# Varying a nanobody against the toxin RelE

The target is the bacterial addiction module toxin RelE: MKFKVQLLEPAEDFLLKLENKLKAKAFRTIELLAEFGPELREPFSKKIQGYAGLFELRIKQGSNICRLFYFFEKGRVVIITSGFVKKDQKTDKDELTRAFKLMKTYKGDEHET

The starting binder is a nanobody: QVQLQESGGGLVQPGGSLRLSCAASGFTFSSSVLSWVRQAPGEGREWVSTIGGVSGNTYYADSVEGRFTIARDNVKNTLYLLMDSLKSDDTAVYYCARETLDSRGTIVEYWGQGTQVTVSS

Backbone model:
Amino acid sequence: MKFKVQLLEPAEDFLLKLENKLKAKAFRTIELLAEFGPELREPFSKKIQGYAGLFELRIKQGSNICRLFYFFEKGRVVIITSGFVKKDQKTDKDELTRAFKLMKTYKGDEHET
Amino acid sequence: QVQLQESGGGLVQPGGSLRLSCAASGFTFSSSVLSWVRQAPGEGREWVSTIGGVSGNTYYADSVEGRFTIARDNVKNTLYLLMDSLKSDDTAVYYCARETLDSRGTIVEYWGQGTQVTVSS
Repeated sequence: MKFKVQLLEPAEDFLLKLENKLKAKAFRTIELLAEFGPELREPFSKKIQGYAGLFELRIKQGSNICRLFYFFEKGRVVIITSGFVKKDQKTDKDELTRAFKLMKTYKGDEHET
Repeated sequence: QVQLQESGGGLVQPGGSLRLSCAASGFTFSSSVLSWVRQAPGEGREWVSTIGGVSGNTYYADSVEGRFTIARDNVKNTLYLLMDSLKSDDTAVYYCARETLDSRGTIVEYWGQGTQVTVSS
């Protein structure tokens, strides 16, 4: 294993509610992220422009698409903040803002300790 | 070349147990993401379970959680599925599968030929 993956509560809650086929693909993709880290590339992983340090993991199963937001942390750790099923661009931006806030809160807490 | 060969299927009564095996060669087994997938007659393939590479994390479909156990033996390069409390709904061909990245960073999948499990009263 190259990276240890940690799920924040919003990401864990989201994954548990996914239907079986999409959930399966999400878990498998997360394990590939843990093994390969930054080597996982488009269309499966994308750095998010305008949100420094934030990445998205794209999971597609048929017509269903979900996205998990994540960032890298010191010590070869990947933190997955949250996820959502893609609906429209406005929803996407709200979810990006939420994920970025979760990331900054996490980094602030780790920095203070 | 990547090779995956399932075995251990058979006929079993409801409530019974089986252990499936998947012998693997041609790749780094200990760091591979490995899965069991099943296909019942007339249906699409249904994911059953995944074990992470070096992480060792295990994941199960809701329909099998608590009854099935995925395990790997890195010495024998063998993936296992321990199935307990079998039901007629578990009747299917069971495949082992490997996911990895190619040199371009694209996810690729490799599949075995499958082993039949039949649960009948």

The site on RelE is mostly helical. It mixes the hydrophobic A24, F27, L32 and F36 with the charged R28, E31 and E35, beside a loop carrying L40, R41 and F44. The nanobody's second binding loop, CDR2, sits near target E31, while CDR3 reaches from target R28 to F44. Numbering is sequential along each chain and follows no antibody scheme.

All structures and outcomes here are computed, and none is measured in the lab. Each candidate is built on the best design so far, the baseline, and compared with it.

## T50I, S55R and R104S

With T50I and S55R in CDR2 and R104S in CDR3, the modelled interface improves. I50 keeps threonine's packing against target R28 and also reaches E31, while position 104 stays marginal. Binder residues 55, 57 and 59 all lose their hydrogen bonds to target E31. New packing, including framework W47 against target K25, may outweigh that loss. All three mutations enter the baseline.

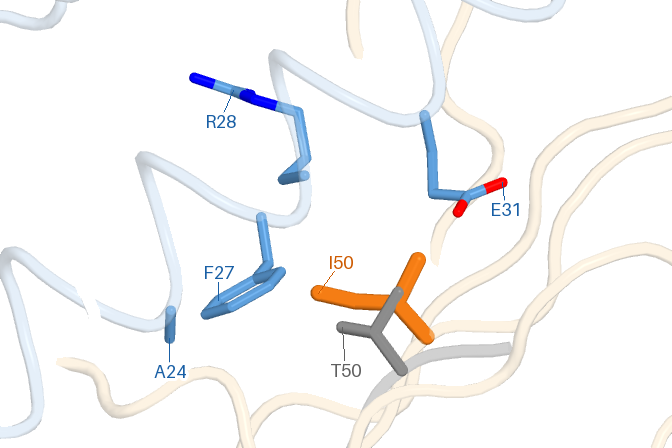
T50I beside target R28 and E31, with the old side chain gray, the new one orange and target residues blue. In every panel, a dashed line is a polar contact in that particular model; the text counts only contacts that most of the models share.

## N57K, S104Q and G105W

Combining N57K in CDR2 with S104Q and G105W in CDR3 makes the modelled interface deteriorate sharply. No reliable pose emerges, so the new contacts are unknown. In the baseline, G105 makes a backbone-to-backbone hydrogen bond with target R41, a close approach that tryptophan may obstruct.

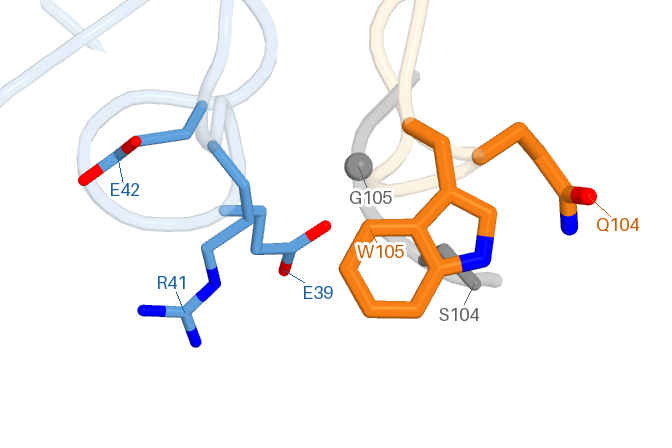
G105W and S104Q laid onto the baseline pose, near target E39, R41 and E42.

## R55S and E99A

After R55S in CDR2 and E99A in CDR3, the modelled interface deteriorates badly. S55 and N57 regain hydrogen bonds to target E31. However, A99 keeps only the packing against target L32 and loses glutamate's salt bridge to R28. That missing charge pair is the likelier cause, and neither mutation is kept.

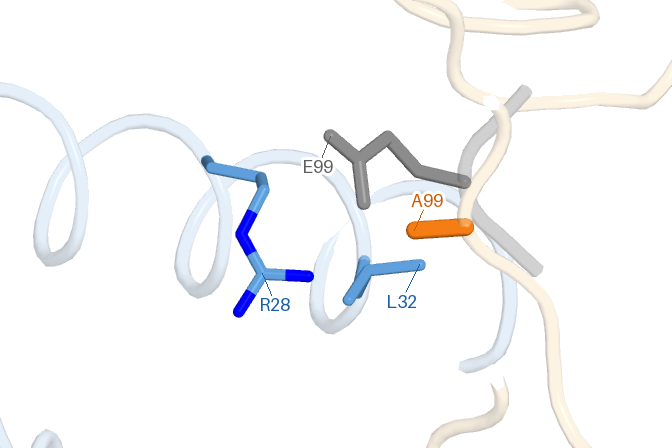
E99A beside target R28 and L32.

## I50Q and Y59E

The CDR2 pair I50Q and Y59E makes the modelled interface deteriorate steeply, leaving the binder's placement uncertain. Baseline I50 rests against target R28 and E31, and Y59 against A24 and F27. Both replacements offer less hydrophobic surface, and the new glutamate may repel target E31.

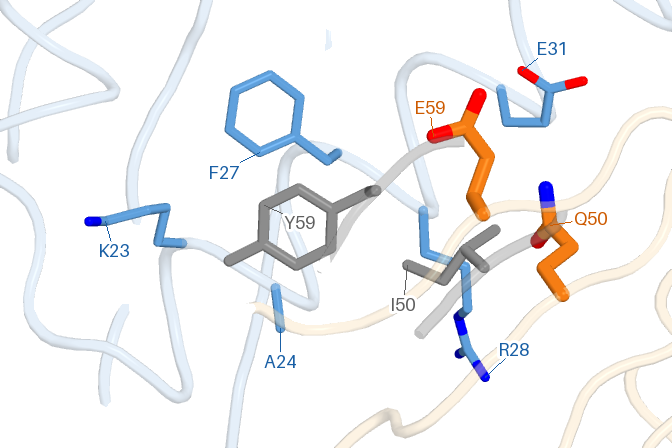
Y59E and I50Q with target A24, F27, R28 and E31.

## V54S and R55S

With V54S and R55S in CDR2, the modelled interface improves greatly. Where V54 only grazes target E35, S54 hydrogen-bonds to it through both backbone and side chain, and also contacts target K2. S55 replaces an arginine with no stable partner and bonds to target E31, as does binder N57. Small hydroxyl groups appear to suit these carboxylates. Both serines join the baseline.

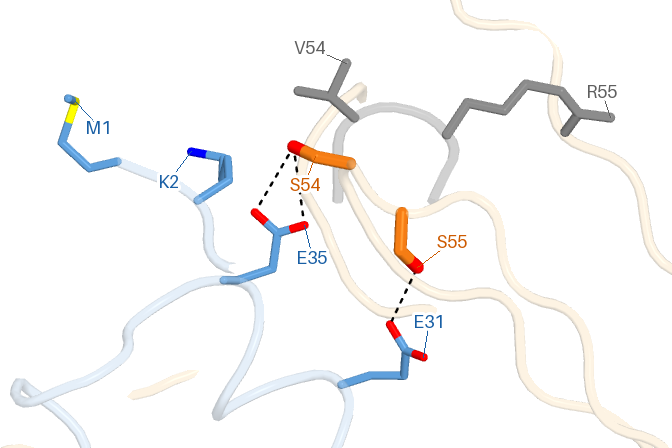
V54S and R55S with target K2, E31 and E35.

## E99A, T106G and I107L

When CDR3 takes E99A, T106G and I107L, the modelled interface deteriorates. A99 cannot form the salt bridge to target R28, and G106 loses threonine's contact with target F44. I107 touches target R28, L32, L40 and F44, whereas leucine, branched differently, reaches only F44. Any of these losses could contribute.

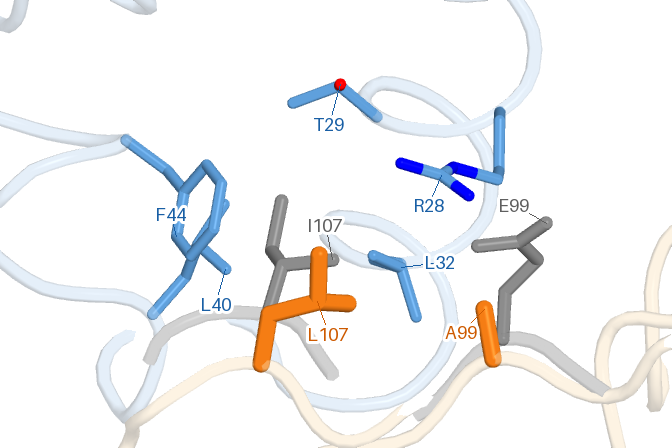
I107L and E99A with target R28, L32, L40 and F44.

## S31R and G105D

S31R in CDR1 and G105D in CDR3 make the modelled interface deteriorate markedly. R31 turns a slight contact with target E35 into a salt bridge, but D105 loses glycine's backbone bond to target R41, and neighbouring T106 leaves target F44. An extra charge pair apparently cannot make up for a disturbed CDR3.

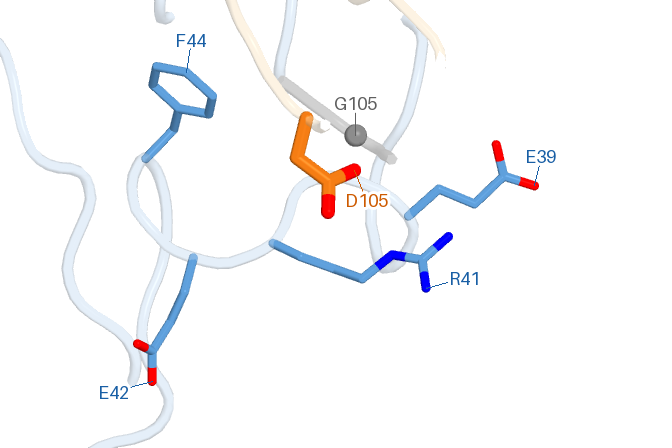
G105D beside target R41, E42 and F44.

## E99A, T100E and I107L

Under E99A, T100E and I107L in CDR3, the modelled interface deteriorates severely. The salt bridge from position 99 to target R28 disappears again, and L107 again holds only target F44. E100 finds no lasting partner where threonine brushes target L32 and F36, so it seems to offer no compensation.

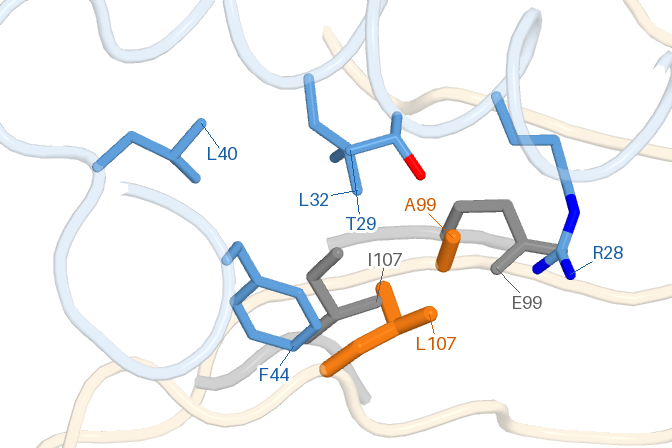
I107L and E99A facing target R28, L32, L40 and F44.

## S31I, G52R and S54V

With S31I in CDR1 and G52R and S54V in CDR2, the modelled interface deteriorates sharply, and no dependable pose results. Valine lacks the hydroxyl that S54 offers target E35. Binder S31 and G52 only skim the target, but their larger replacements may crowd the loops.

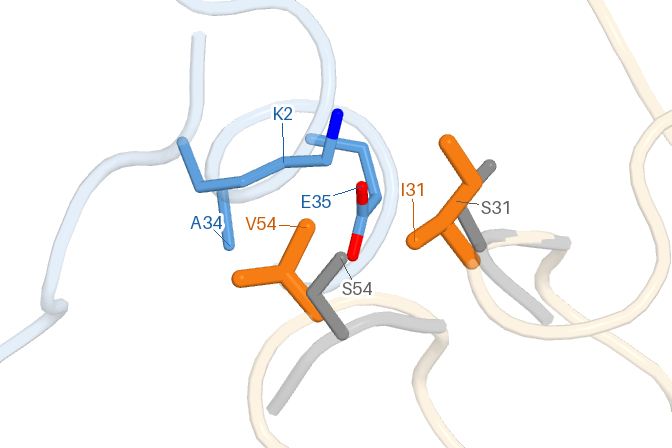
S54V and S31I laid onto the baseline pose, near target K2, A34 and E35.

## G105E and T106W

The CDR3 mutations G105E and T106W make the modelled interface deteriorate heavily, with the new contacts unresolved. Glutamate may disturb the backbone bond between G105 and target R41, and tryptophan may not fit where T106 meets target F44.

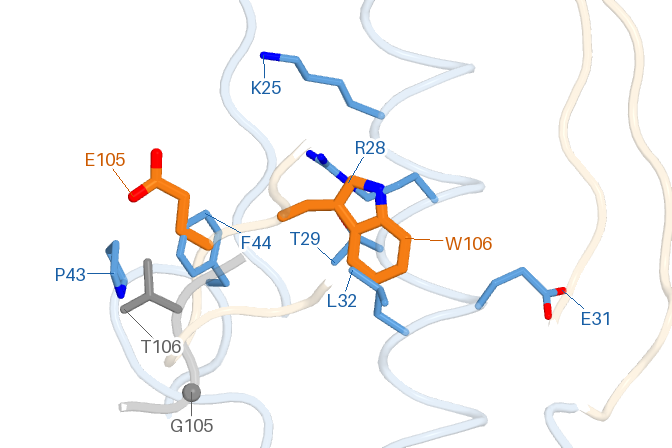
T106W and G105E overlaid on the baseline pose, with target R28, L32 and F44.

## V33N and N57K

Given V33N in CDR1 and N57K in CDR2, the modelled interface deteriorates greatly, and the binder cannot be placed reliably. Polar asparagine is probably a poor substitute for V33 against target E31 and L32. Lysine complements target E31 in charge, but may be too long to reproduce N57's hydrogen bond to it.

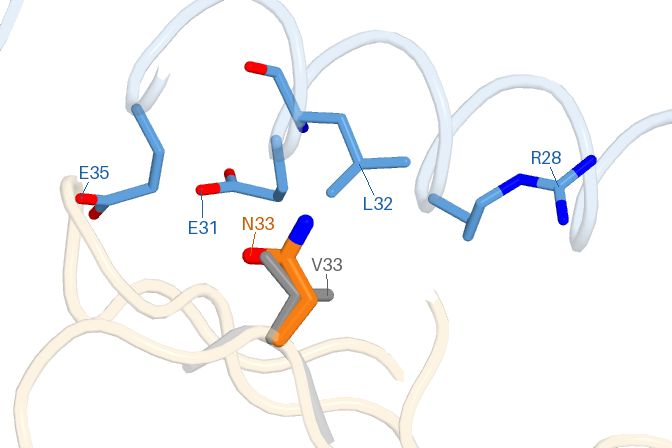
V33N laid onto the baseline pose, beside target E31, L32 and E35.

## S31Y and Y59F

With S31Y in CDR1 and Y59F in CDR2, the modelled interface holds roughly steady. Position 31 still only grazes target E35. F59 loses tyrosine's hydrogen bond to target E31, but stays against F27 and adds K23 and A24. Packing seems to offset the missing hydroxyl, and the baseline is unchanged.

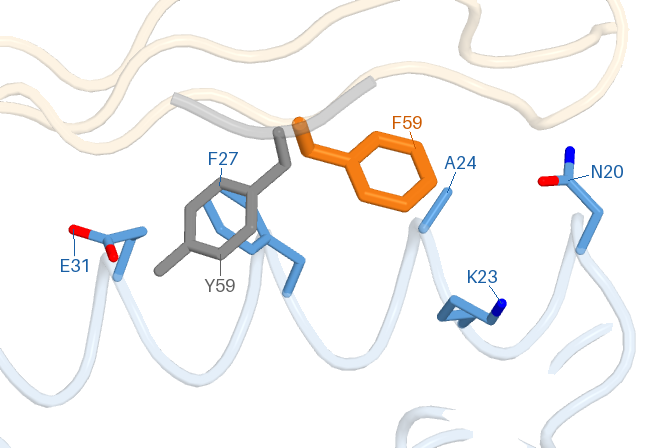
Y59F with target K23, A24, F27 and E31.

## S54E and E99D

S54E in CDR2 and E99D in CDR3 leave the modelled interface about the same. The shorter D99 preserves the salt bridge to target R28 and the contact with L32. E54 keeps the backbone bond to target E35, but loses serine's side-chain bond and brings like charges together. The contacts do not explain why this is tolerated. Neither mutation is kept.

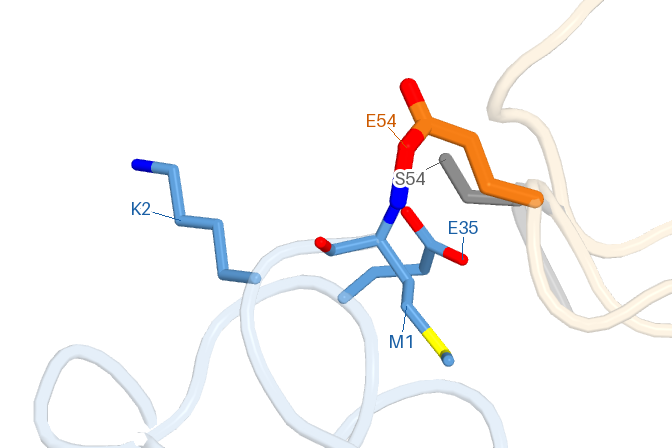
S54E beside target K2 and E35.

## G53Y, S55K and T106L

After G53Y and S55K in CDR2 and T106L in CDR3, the modelled interface deteriorates severely, with no trustworthy pose. Tyrosine may crowd target E31 and E35, which G53 lightly touches. The other mutations could disrupt S55's bond to target E31 and T106's fit against target F44.

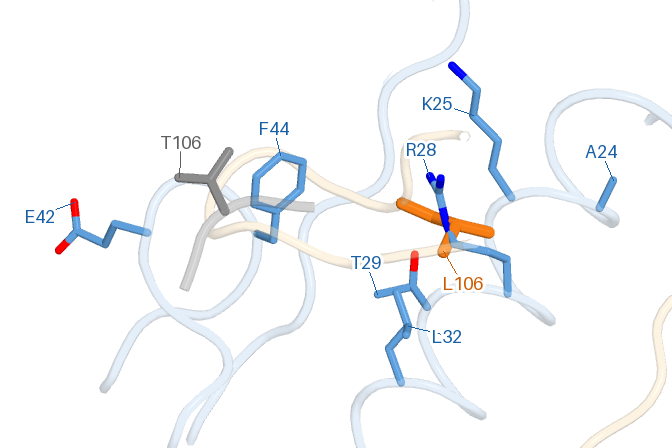
T106L overlaid on the baseline pose, near target R28, E42 and F44.

## I50V, Y59N and I107T

With I50V and Y59N in CDR2 and I107T in CDR3, the modelled interface deteriorates steeply. Position 50 shifts from target A24 to R28, and N59 keeps target F27 but loses E31. T107 retains target L32 and F44 while giving up R28 and L40. These smaller side chains probably leave the interface underfilled.

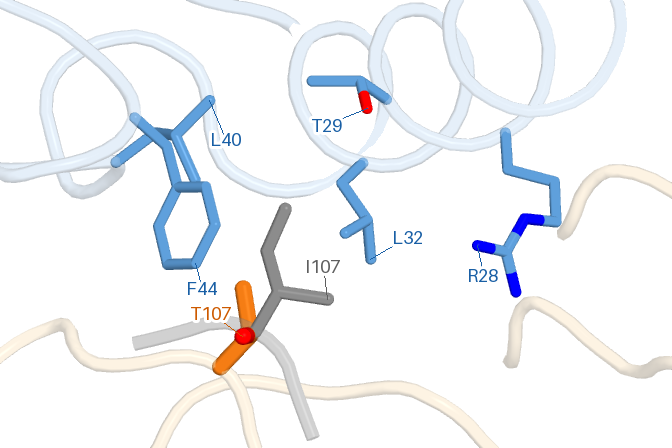
I107T with target R28, L32, L40 and F44.

## S55D, L101F and S104Y

Combining S55D in CDR2 with L101F and S104Y in CDR3 makes the modelled interface deteriorate badly, and the pose is uncertain. Aspartate may repel target E31, serine's hydrogen-bond partner. Phenylalanine may overfill L101's place against target F36, E39 and L40, while tyrosine adds bulk near target R41.

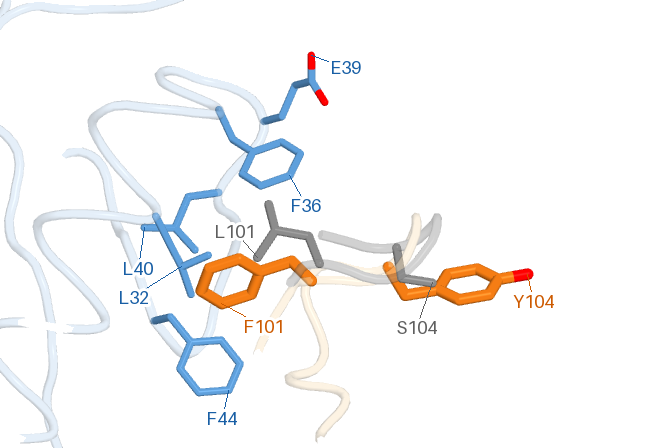
L101F and S104Y laid onto the baseline pose, with target F36, E39 and L40.

## G53P and Y59L

When CDR2 takes G53P and Y59L, the modelled interface deteriorates sharply, without a convincing pose. Proline may distort the loop that presents binder S54 and S55. Leucine lacks the ring and hydroxyl with which Y59 engages target F27 and E31.

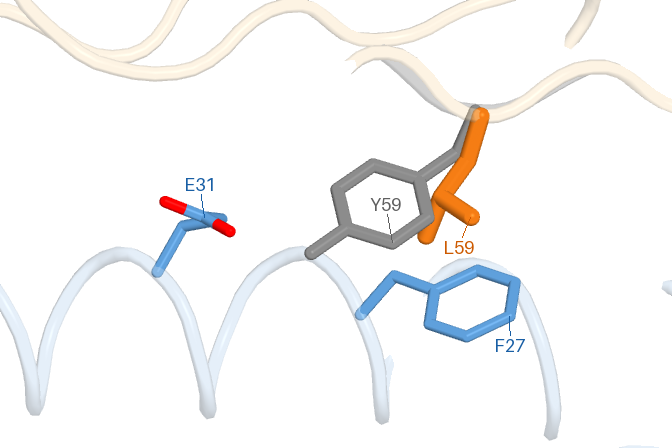
Y59L overlaid on the baseline pose, beside target F27 and E31.

## S31A and S54V

With S31A in CDR1 and S54V in CDR2, the modelled interface deteriorates greatly. Position 31 remains peripheral. V54 still contacts target K2 but loses both of serine's hydrogen bonds to E35, making S54V the likelier cause.

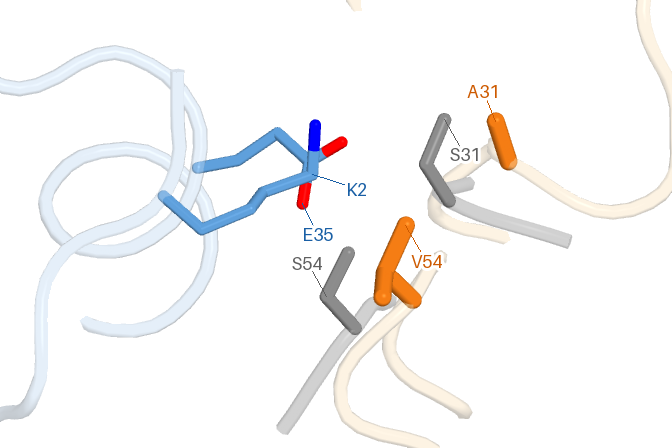
S54V and S31A with target K2 and E35.

## V33L, G53S and E109V

V33L in CDR1, G53S in CDR2 and E109V in CDR3 make the modelled interface deteriorate severely, leaving the new contacts unknown. Valine cannot replace E109's salt bridge to target R28. The larger residues at 33 and 53 may also crowd target E31 and its neighbours.

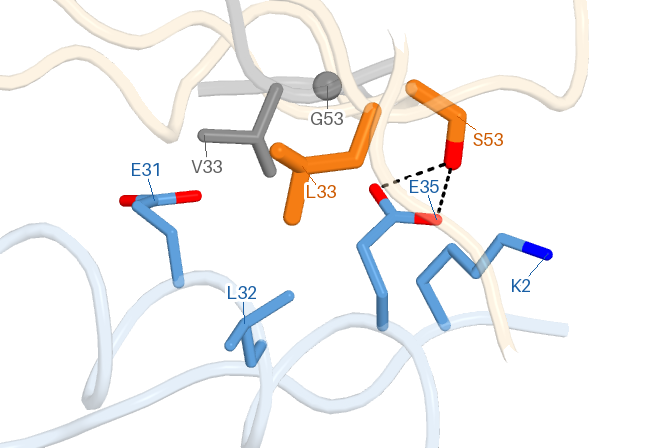
V33L and G53S laid onto the baseline pose, near target E31, L32 and E35.

## The final design

The best design carries T50I, V54S and R104S, with position 55 back at its original serine: QVQLQESGGGLVQPGGSLRLSCAASGFTFSSSVLSWVRQAPGEGREWVSIIGGSSGNTYYADSVEGRFTIARDNVKNTLYLLMDSLKSDDTAVYYCARETLDSSGTIVEYWGQGTQVTVSS

Its modelled interface improves greatly on the start, and the prediction is moderately confident.

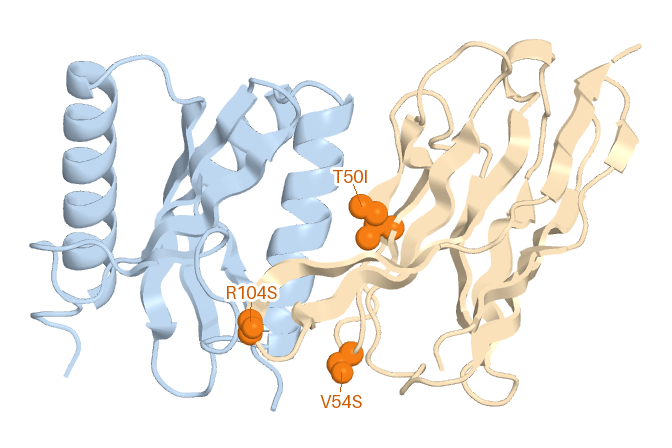
The final complex, with RelE pale blue, the nanobody pale orange and the T50I, V54S and R104S side chains as orange spheres.

## What RelE wants from a binder

At target E31 and E35, the predictions favor small hydrogen-bonding side chains: binder S54, S55 and N57, though glutamate at 54 is tolerated alongside E99D. Target F27 appears to suit an aromatic ring at 59, either tyrosine or phenylalanine. For target R28, they favor acidic partners, with glutamate or aspartate at 99 and glutamate at 109.

Against target L32, F36, L40 and F44, the predictions favor the close fit of binder V33, L101, T106 and I107, with G105 bonding to the backbone of target R41. They argue against removing the charge at 99, reshaping I107, or replacing the glycines at 52, 53 and 105. Every candidate combines mutations, so these single-position preferences remain inferences.